Interviewer: The target is 6,7-dimethyl-8-ribityllumazine synthase. Its sequence, which may be one domain of the protein, is: MMGKVFEGNLVGTGLKVGIVTARFNEFITSKLLGGAEDALKRHGVEENDIEVAWVPGAFEIPLIAKKMAESGKYDAVLTLGTVIRGSTPHFDYVCNEVAKGVGSLSLTTGIPVIFGVLTTDTIEQAIERAGTKAGNKGYETAVGAIEMANLCKGIS
The starting design, a 92-residue minibinder, is: EALSAAERYRRRANEALQDLVDVYLRRDDSDETREEALRILRRLADIVQRYSGDDADGRRIARAIHDIAAAFAKNGSVSEVIAQVFRLFSFQ

In silico complex, binder last:
């Protein structure tokens, strides 16, 4: 009748998580990191099992995310950053390169690499996604990573 | 190694800006919130002025923060005024 259904739970106990955080727009990205750390800890991830690498900007995220994902140390990798549209086409170029770079890493490494980079037209939009409430993109990214890590473990 | 003056400035400015994010998201125009916002704005302006050295950009930003705070003291939404300050620190 019914085939097996795989679902990832939200229990973070025993998971090891790497986080790549871009320094550009640091006061916003720091809030994303705080949200991610809060979510991981609330779901049982031990503080010593959360490792953070700071990179200068979003464009540098894929390289360090790749190194973390390939290291074999982590059950999931989060990528956090804040890119706000300026007056030049630089915004679209950076956003596309980061999204493509991060998006390919899960497929090539076999572990979840979660895209948590804010890409907004205004600074106000970015700040609205970086609060302490449930709308924090960093928090959401971390919860998704726990689910995907557990799902991946279940299918093997 | 020991933090450079630039790194200490960045850290302190970032902390003040994060405090402004918290006040901004409160969406509250009470006298208490206005006074809190003003304290943070004055602190941020002091950080920018004191640790930017003689950098023309730093002096311009500190002056802009003071101008925004002066306009704020009379009227206006706390969130709208803080948003003007955020735009001074938005990098594309």
């Amino acid at each position: 009748m019914m085939g097996k259904v795989f679902e990832g739970n939200l229990v973070g106990t025993g998971l090891k998580v790497g986080i790549v955080t871009a320094r550009f727009n640091e006061f916003i990205t720091s809030k994303l990191l705080g949200g991610a750390e809060d979510a991981l800890k609330r779901h049982g991830v031990e503080e010593n099992d959360i490792e953070v690498a700071w990179v200068p900007g979003a464009f540098e995220i894929p390289l360090i995310a790749k190194k973390m994902a390939e290291s074999g140390k982590y059950d999931a990798v989060l990528t956090l950053g804040t890119v706000i549209r300026g007056s030049t086409p630089h915004f679209d170029y950076v956003c596309n390169e980061v999204a493509k770079g991060v998006g390919s890493l899960s497929l090539t490494t076999g572990i979840p690499v979660i895209f948590g980079v804010l890409t907004t037209d205004t600074i106000e939009q970015a700040i609205e996604r970086a609060g302490t409430k449930a709308g924090n993109k960093g928090y959401e990214t971390a919860v998704g990573a726990i689910e995907m890590a557990n799902l991946c473990k279940g299918i093997s | 190694e020991a933090l450079s003056a630039a790194e200490r400035y960045r850290r302190r400015a970032n902390e003040a800006l994060q405090d402004l994010v918290d006040v901004y998201l409160r969406r509250d125009d009470s006298d208490e919130t206005r006074e809190e916002a003003l304290r943070i704005l004055r602190r941020l302006a002091d950080i920018v002025q004191r640790y930017s050295g003689d950098d023309a950009d730093g002096r311009r930003i500190a002056r802009a923060i003071h101008d925004i705070a002066a306009a704020f003291a009379k009227n206006g939404s706390v969130s709208e005024v803080i948003a003007q300050v955020f735009r001074l620190f938005s990098f594309q």
Every structure and outcome we discuss is a structure prediction model's computation, and none has been checked by experiment.

Interviewer: What's the verdict on R10Q/N14M/F91L?

Designer: Unfavourable, with much weaker predicted binding. R10 and N14 sit on the binder's helix 1, and F91 is in the loop near its end. In the starting design, R10 pairs with the target's E26, though close to the like-charged R23. N14 hydrogen-bonds to S30 and to the backbone of F27, and F91 lies against F24. The mutant has no reliable predicted pose, so its new contacts can't be read. Methionine can't replace N14's polar bonds, which may be part of the problem, but the three substitutions can't be separated.

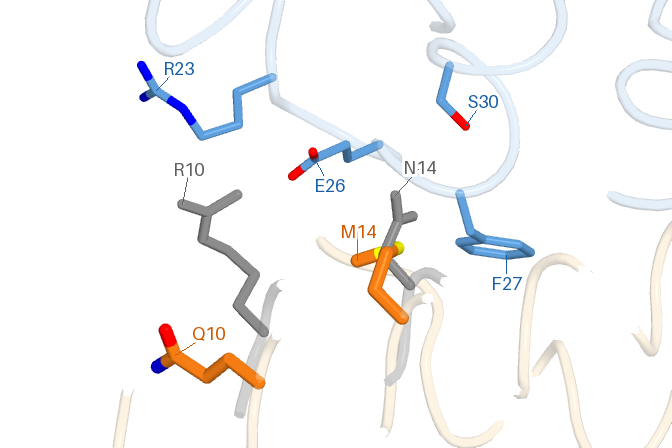
R10Q and N14M near target residues R23, E26, F27 and S30, with the old side chains in gray, the new ones in orange and the target in blue. Here and below, any dashes link polar atoms that lie close in one sampled model; only those that persist from model to model count as bonds in the text.

Interviewer: Is the V21G/A83G variant going to bind the target worse?

Designer: Yes, much worse, by the prediction. V21, on helix 1, touches the target's F27, K31 and I127, while A83, on helix 4, rests against E124. Glycine has no side chain to fill either place, and it also tends to loosen helices. Either effect could contribute, but with no dependable pose the model doesn't show which matters.

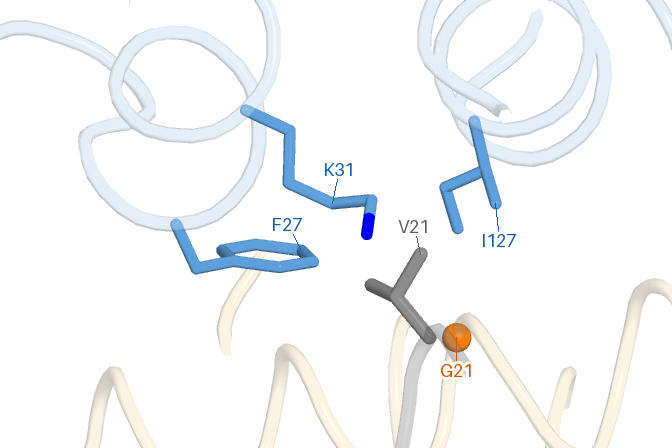
V21G beside target residues F27, K31 and I127.

Interviewer: Tell me what Y24R/R27G/F86G does to affinity for the target.

Designer: Lowers it, by a large predicted margin. Y24 is on helix 1, R27 in the loop just after it, and F86 on helix 4. The new R24 still touches the target's I127 and gains a salt bridge with E128. But G27 gives up the original salt bridge with E128, and G86 leaves F27, I123 and I127 uncovered. R87's salt bridge with E124 goes too. One new charge pair probably can't repay all that, though the blame can't be divided.

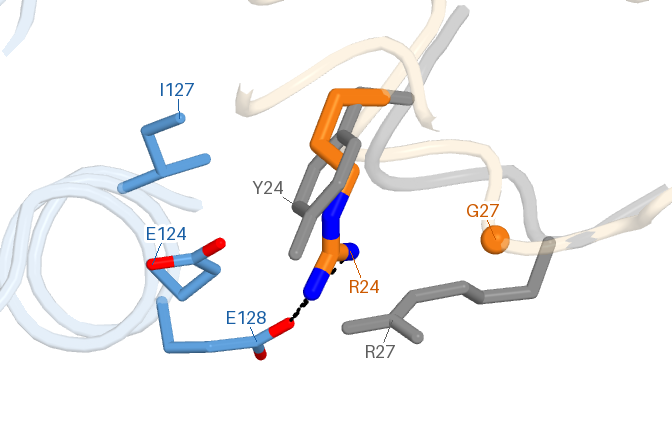
Y24R and R27G near target residues E124, I127 and E128.

Interviewer: What's the verdict on L17I/L25F?

Designer: Unfavourable again, and predicted to be far weaker. Both leucines are on helix 1: L17 meets the target's F27, and L25 meets I127 and E128. The replacements are also greasy, so lost hydrophobicity is an unlikely cause. Changed shape or size may be to blame, but the pose is too uncertain to show it.

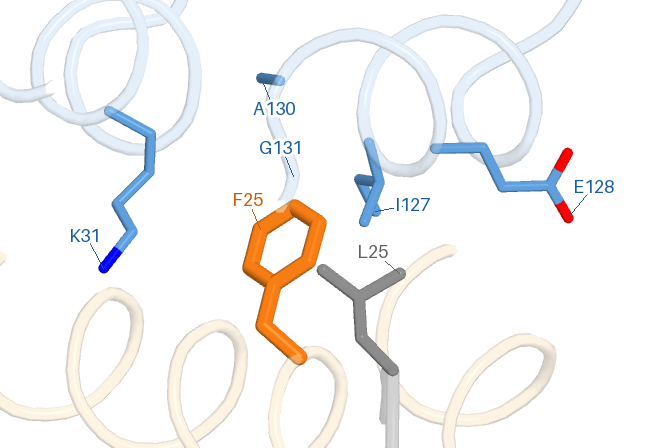
L25F near target residues K31, I127, E128, A130 and G131.

Interviewer: Is the Y24Q/Q92L variant going to bind the target worse?

Designer: Yes, far worse in the model. Y24 lies against the target's I127, and Q92, the binder's last residue, against G86. Glutamine lacks tyrosine's aromatic ring, so it probably covers I127 less well. That is only an inference, since the pose is unreliable and Q92L came along too.

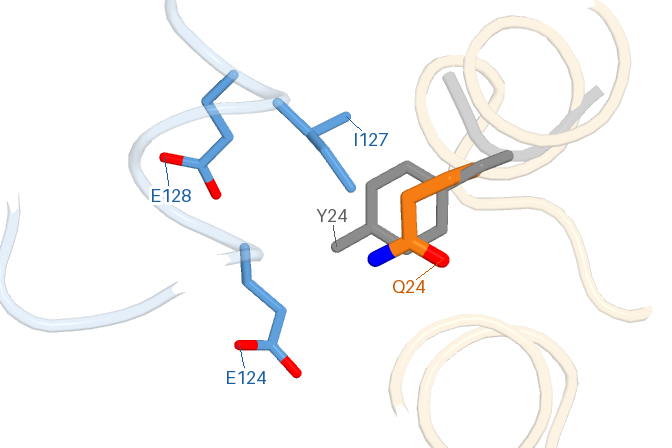
Y24Q near target residues E124, I127 and E128.

Interviewer: Tell me what N14M/L17V/A83K does to affinity for the target.

Designer: Lowers it, again by a large predicted margin. N14M removes the side chain that bonds to S30 and F27's backbone, L17V trims the contact with F27, and A83K puts a positive charge near the target's E124. That last change might look attractive on charge alone, yet the mutant as a whole has no trustworthy pose. The contacts can't say which substitution does the harm.

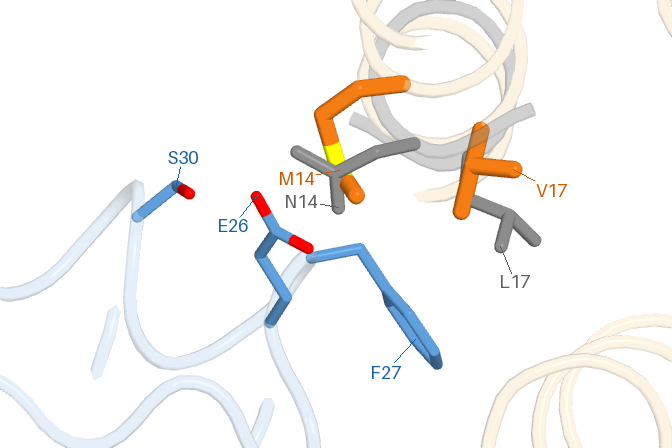
N14M and L17V near target residues E26, F27 and S30.

Interviewer: What's the verdict on R87N/Q92L?

Designer: Unfavourable, with plainly weaker predicted binding. On helix 4, R87 forms a salt bridge with the target's E124; N87 keeps only a hydrogen bond there. L92 loses the contact with G86. Swapping a charged partner for a neutral one likely costs something, but Q92L may share the blame.

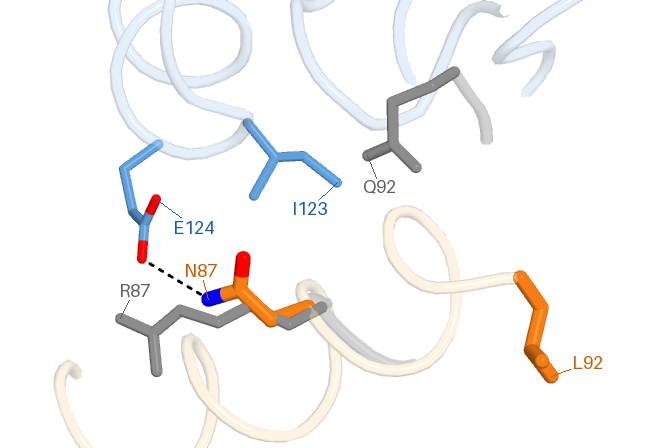
R87N and Q92L near target residues I123 and E124, with the old binder laid onto the new pose.

Interviewer: Is the Q18M/A83V variant going to bind the target worse?

Designer: No, better, according to the prediction, so both substitutions carry forward. On helix 1, Q18 touches the target's F27 and K31; M18 keeps those and adds S30. On helix 4, V83 stays against E124, as A83 did. V21 loses its contact with I127, evidently an affordable loss. More nonpolar surface at F27 is a plausible reason for the gain, although the two substitutions aren't tested apart.

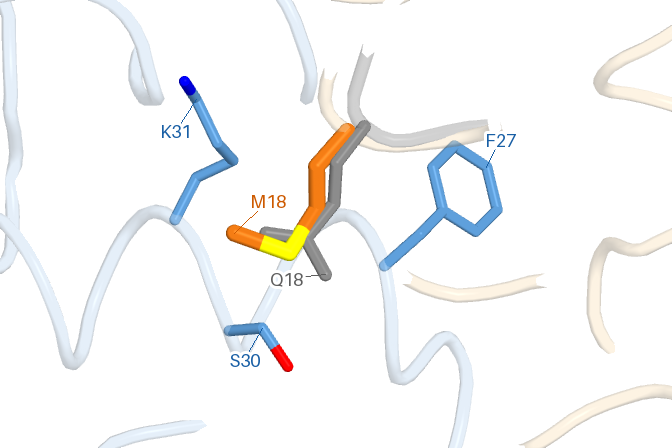
Q18M beside target residues F27, S30 and K31.

Interviewer: Tell me what D22N does to affinity for the target, now that M18 and V83 are in the best design so far.

Designer: Lowers it, with a large predicted loss from this one substitution. D22, on helix 1, has a salt bridge with the target's K31. N22 still hydrogen-bonds to K31 but has no negative charge to offer that lysine, which probably explains the drop.

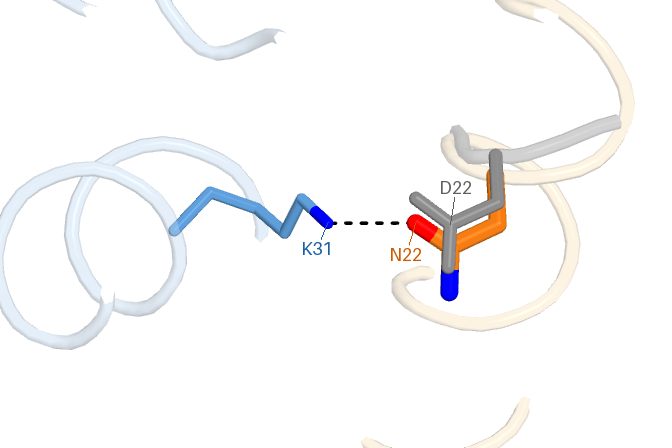
D22N facing target residue K31.

Interviewer: What's the verdict on L17Y/L25A?

Designer: Unfavourable, and predicted to be far weaker. One helix 1 leucine becomes larger and aromatic where it meets the target's F27; the other shrinks where it meets I127 and E128. Y17 may be too bulky and A25 too small, but without a reliable pose neither idea can be confirmed.

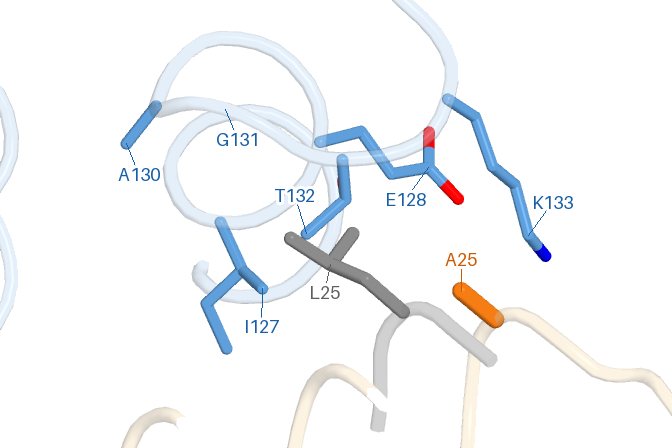
L25A near target residues I127, E128, A130, G131, T132 and K133.

Interviewer: Is the E7D variant going to bind the target worse?

Designer: No, about equally, by the prediction, so the best design so far stays as it is. Residue 7, near the start of helix 1, has no steady contact with the target before or after, and the acidic charge is kept. F91 does lose its backbone hydrogen bond to the target's N25, which the contacts don't explain.

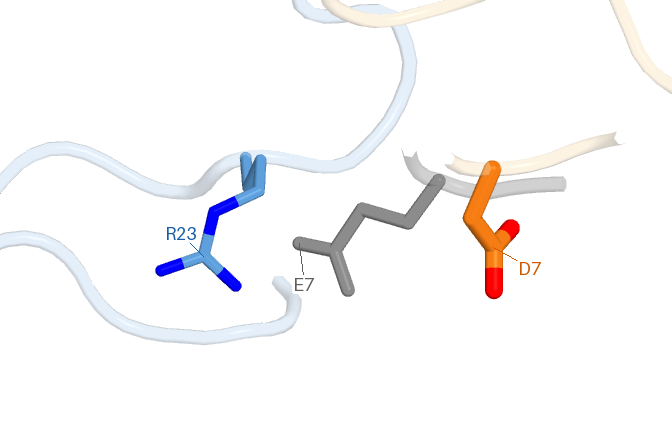
E7D, with target residue R23 nearby.

Interviewer: Tell me what M18R/V21K/L25R does to affinity for the target.

Designer: Lowers it, by a large predicted margin. All three sit on helix 1, where M18 and V21 touch the target's F27 and K31, and L25 touches I127 and E128. The mutant swaps three nonpolar side chains for positive ones, two of them close to a lysine. Repulsion and lost greasy contact are likely causes, though the pose is too unsure to prove either.

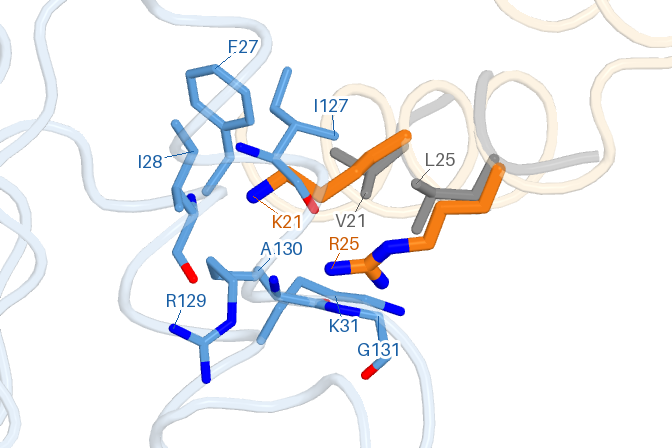
V21K and L25R near target residues F27, I28, K31, I127, R129, A130 and G131, with the mutant laid onto the earlier design's pose.

Interviewer: What's the verdict on F91Q?

Designer: Favourable: predicted binding improves, and Q91 joins the best design so far. This loop residue still lies against the target's F24 and keeps its own backbone hydrogen bond to N25. Its new side chain adds a bond to N25's backbone. Elsewhere, V21 touches I127 again, and Q92 gains a hydrogen bond to the backbone of R85. Glutamine's ability to hydrogen-bond, which phenylalanine's side chain lacks, probably helps.

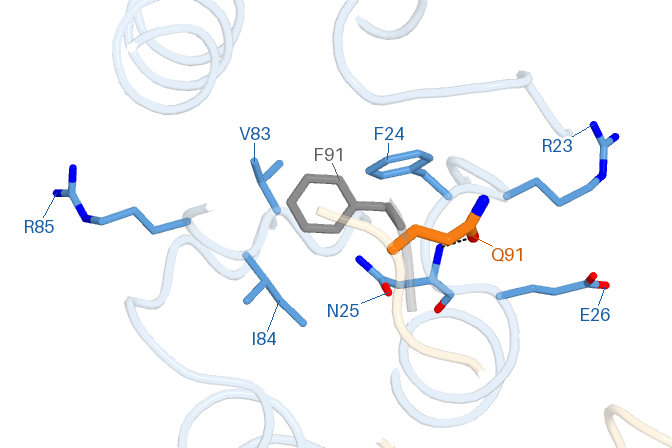
F91Q near target residues R23, F24, N25, E26, V83, I84 and R85.

Interviewer: Is the V21I/Y51F/S79R variant going to bind the target worse?

Designer: No, better, the model says, and all three substitutions are kept. On helix 1, I21 holds V21's contacts with F27, K31 and I127 and adds the target's I28. On helix 4, S79 touches nothing steadily, whereas R79 forms a salt bridge with E128. Residue 51, on helix 2, makes no steady target contact either way. The larger greasy side chain and the new charge pair both look helpful, but their shares are unknown.

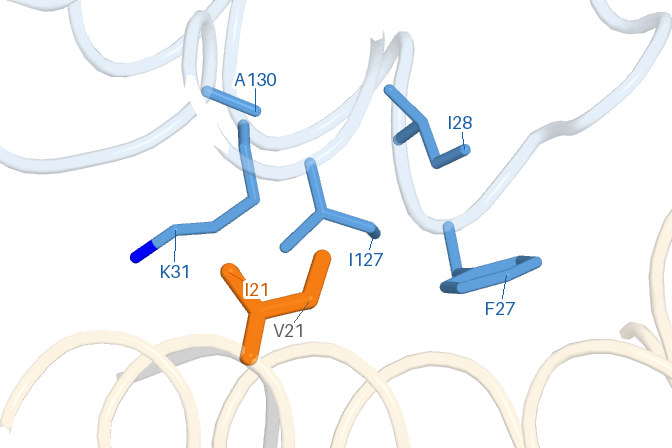
V21I among target residues F27, I28, K31, I127 and A130.

Interviewer: Tell me what A64G/S90Q does to affinity for the target.

Designer: Lowers it, by a large predicted margin. A64, on helix 3, is away from the target. S90, in the end loop, only grazes N25, F27 and I123, while Q90 settles against I123. Meanwhile Q91 loses its backbone hydrogen bond to N25, and Q92 loses its contacts with R85 and G86. Glycine in a helix could disturb the binder's fold, but this mutant alone can't separate that from an effect of Q90.

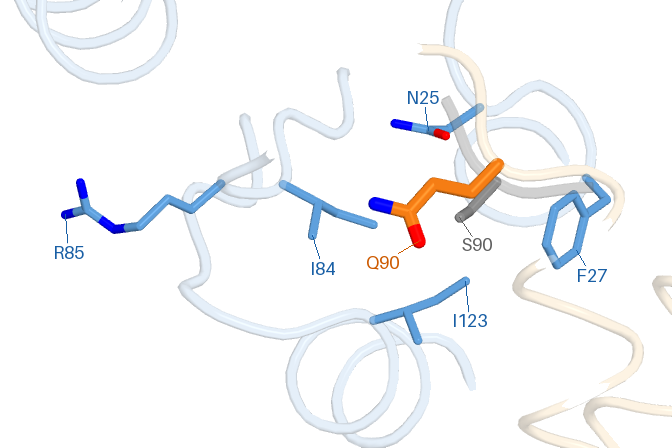
S90Q near target residues N25, F27, I84, R85 and I123.

Interviewer: What's the verdict on L17Q/R27F/F89K?

Designer: Unfavourable, with far weaker predicted binding. Q17 still touches the target's F27, but it is polar where leucine was greasy. The binder's new F27 rests on E128 without the salt bridge R27 had. F89, on helix 4, had only a marginal contact with the target's F27, and K89 has none. Y24 gains a hydrogen bond to E128, yet Q91 loses all its contacts with F24 and N25. The losses outnumber the gain, but no single substitution can be blamed.

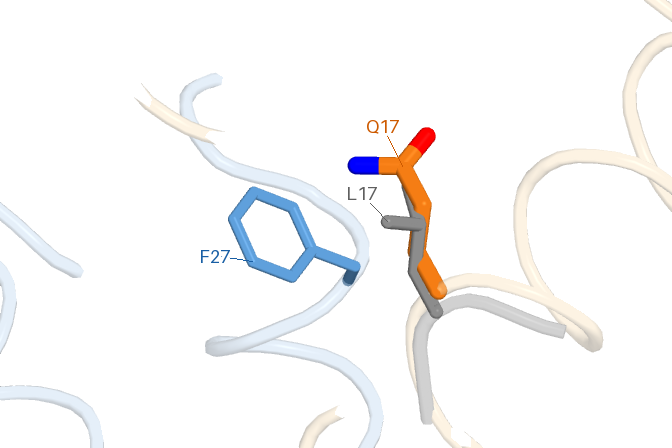
L17Q beside target residue F27.

Interviewer: Is the S90Q variant, on its own this time, going to bind the target worse?

Designer: No, about equally, by the prediction, and S90 stays. Q90 touches the target's I84 and I123 in place of S90's faint contacts, with no net benefit. This also suggests that the heavy loss in A64G/S90Q came from A64G, or from the pair together, rather than from S90Q itself.

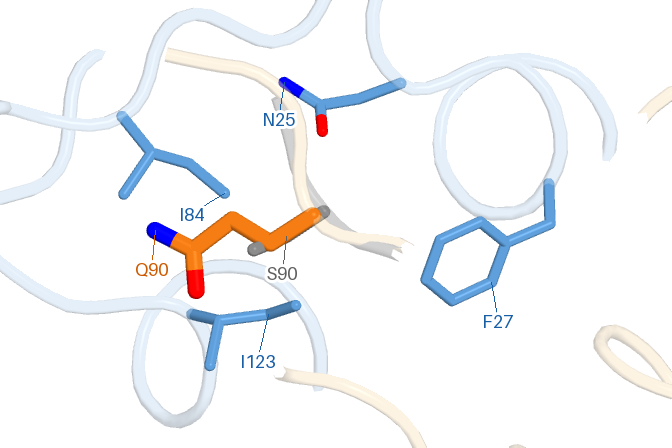
S90Q alone, near target residues N25, F27, I84 and I123.

Interviewer: So where does the best design end up?

Designer: It carries Q18M, V21I, Y51F, S79R, A83V and F91Q, and is predicted to bind far better than the starting design. Its sequence is: EALSAAERYRRRANEALMDLIDVYLRRDDSDETREEALRILRRLADIVQRFSGDDADGRRIARAIHDIAAAFAKNGSVREVIVQVFRLFSQQ

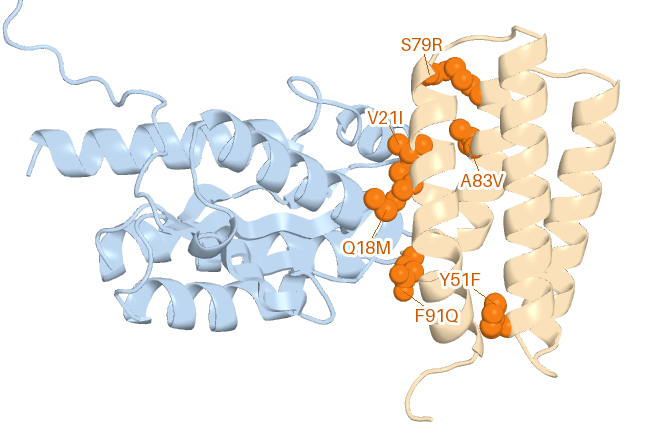
The whole final complex, with the target pale blue, the binder pale orange and the side chains that differ from the start shown as orange spheres.

Interviewer: What does this target want from a binder?

Designer: The predictions favor a greasy stripe along helix 1, matched to the target's F27 and I127. Position 18 seems to suit methionine and position 21 isoleucine, whereas glycine or lysine at 21 appears only in failing mutants. Leucine looks best kept at 17 and 25: every replacement tried there comes with a large loss, though always alongside other substitutions. Y24 and F86 cover I127 as well, and are also best left alone.

Around that stripe, charges should be matched. The clearest case is D22 facing K31, because D22N fails by itself. Arginines at 27 and 79 pair with E128, and R87 pairs with E124; keeping them is sensible, though none is tested alone. In the final model R11, rather than R10, pairs with E26. N14 should probably stay polar for S30 and F27's backbone.

In the end loop, Q91 is well supported, since F91Q helps on its own. Q92 also reaches R85's backbone, so it is reasonable to keep. Position 90 tolerates serine or glutamine, and E7D changes little.

What to avoid, on these predictions, is positive charge in the stripe near K31, neutral stand-ins for D22, and glycine within the helices, although the glycine evidence always comes from combined substitutions.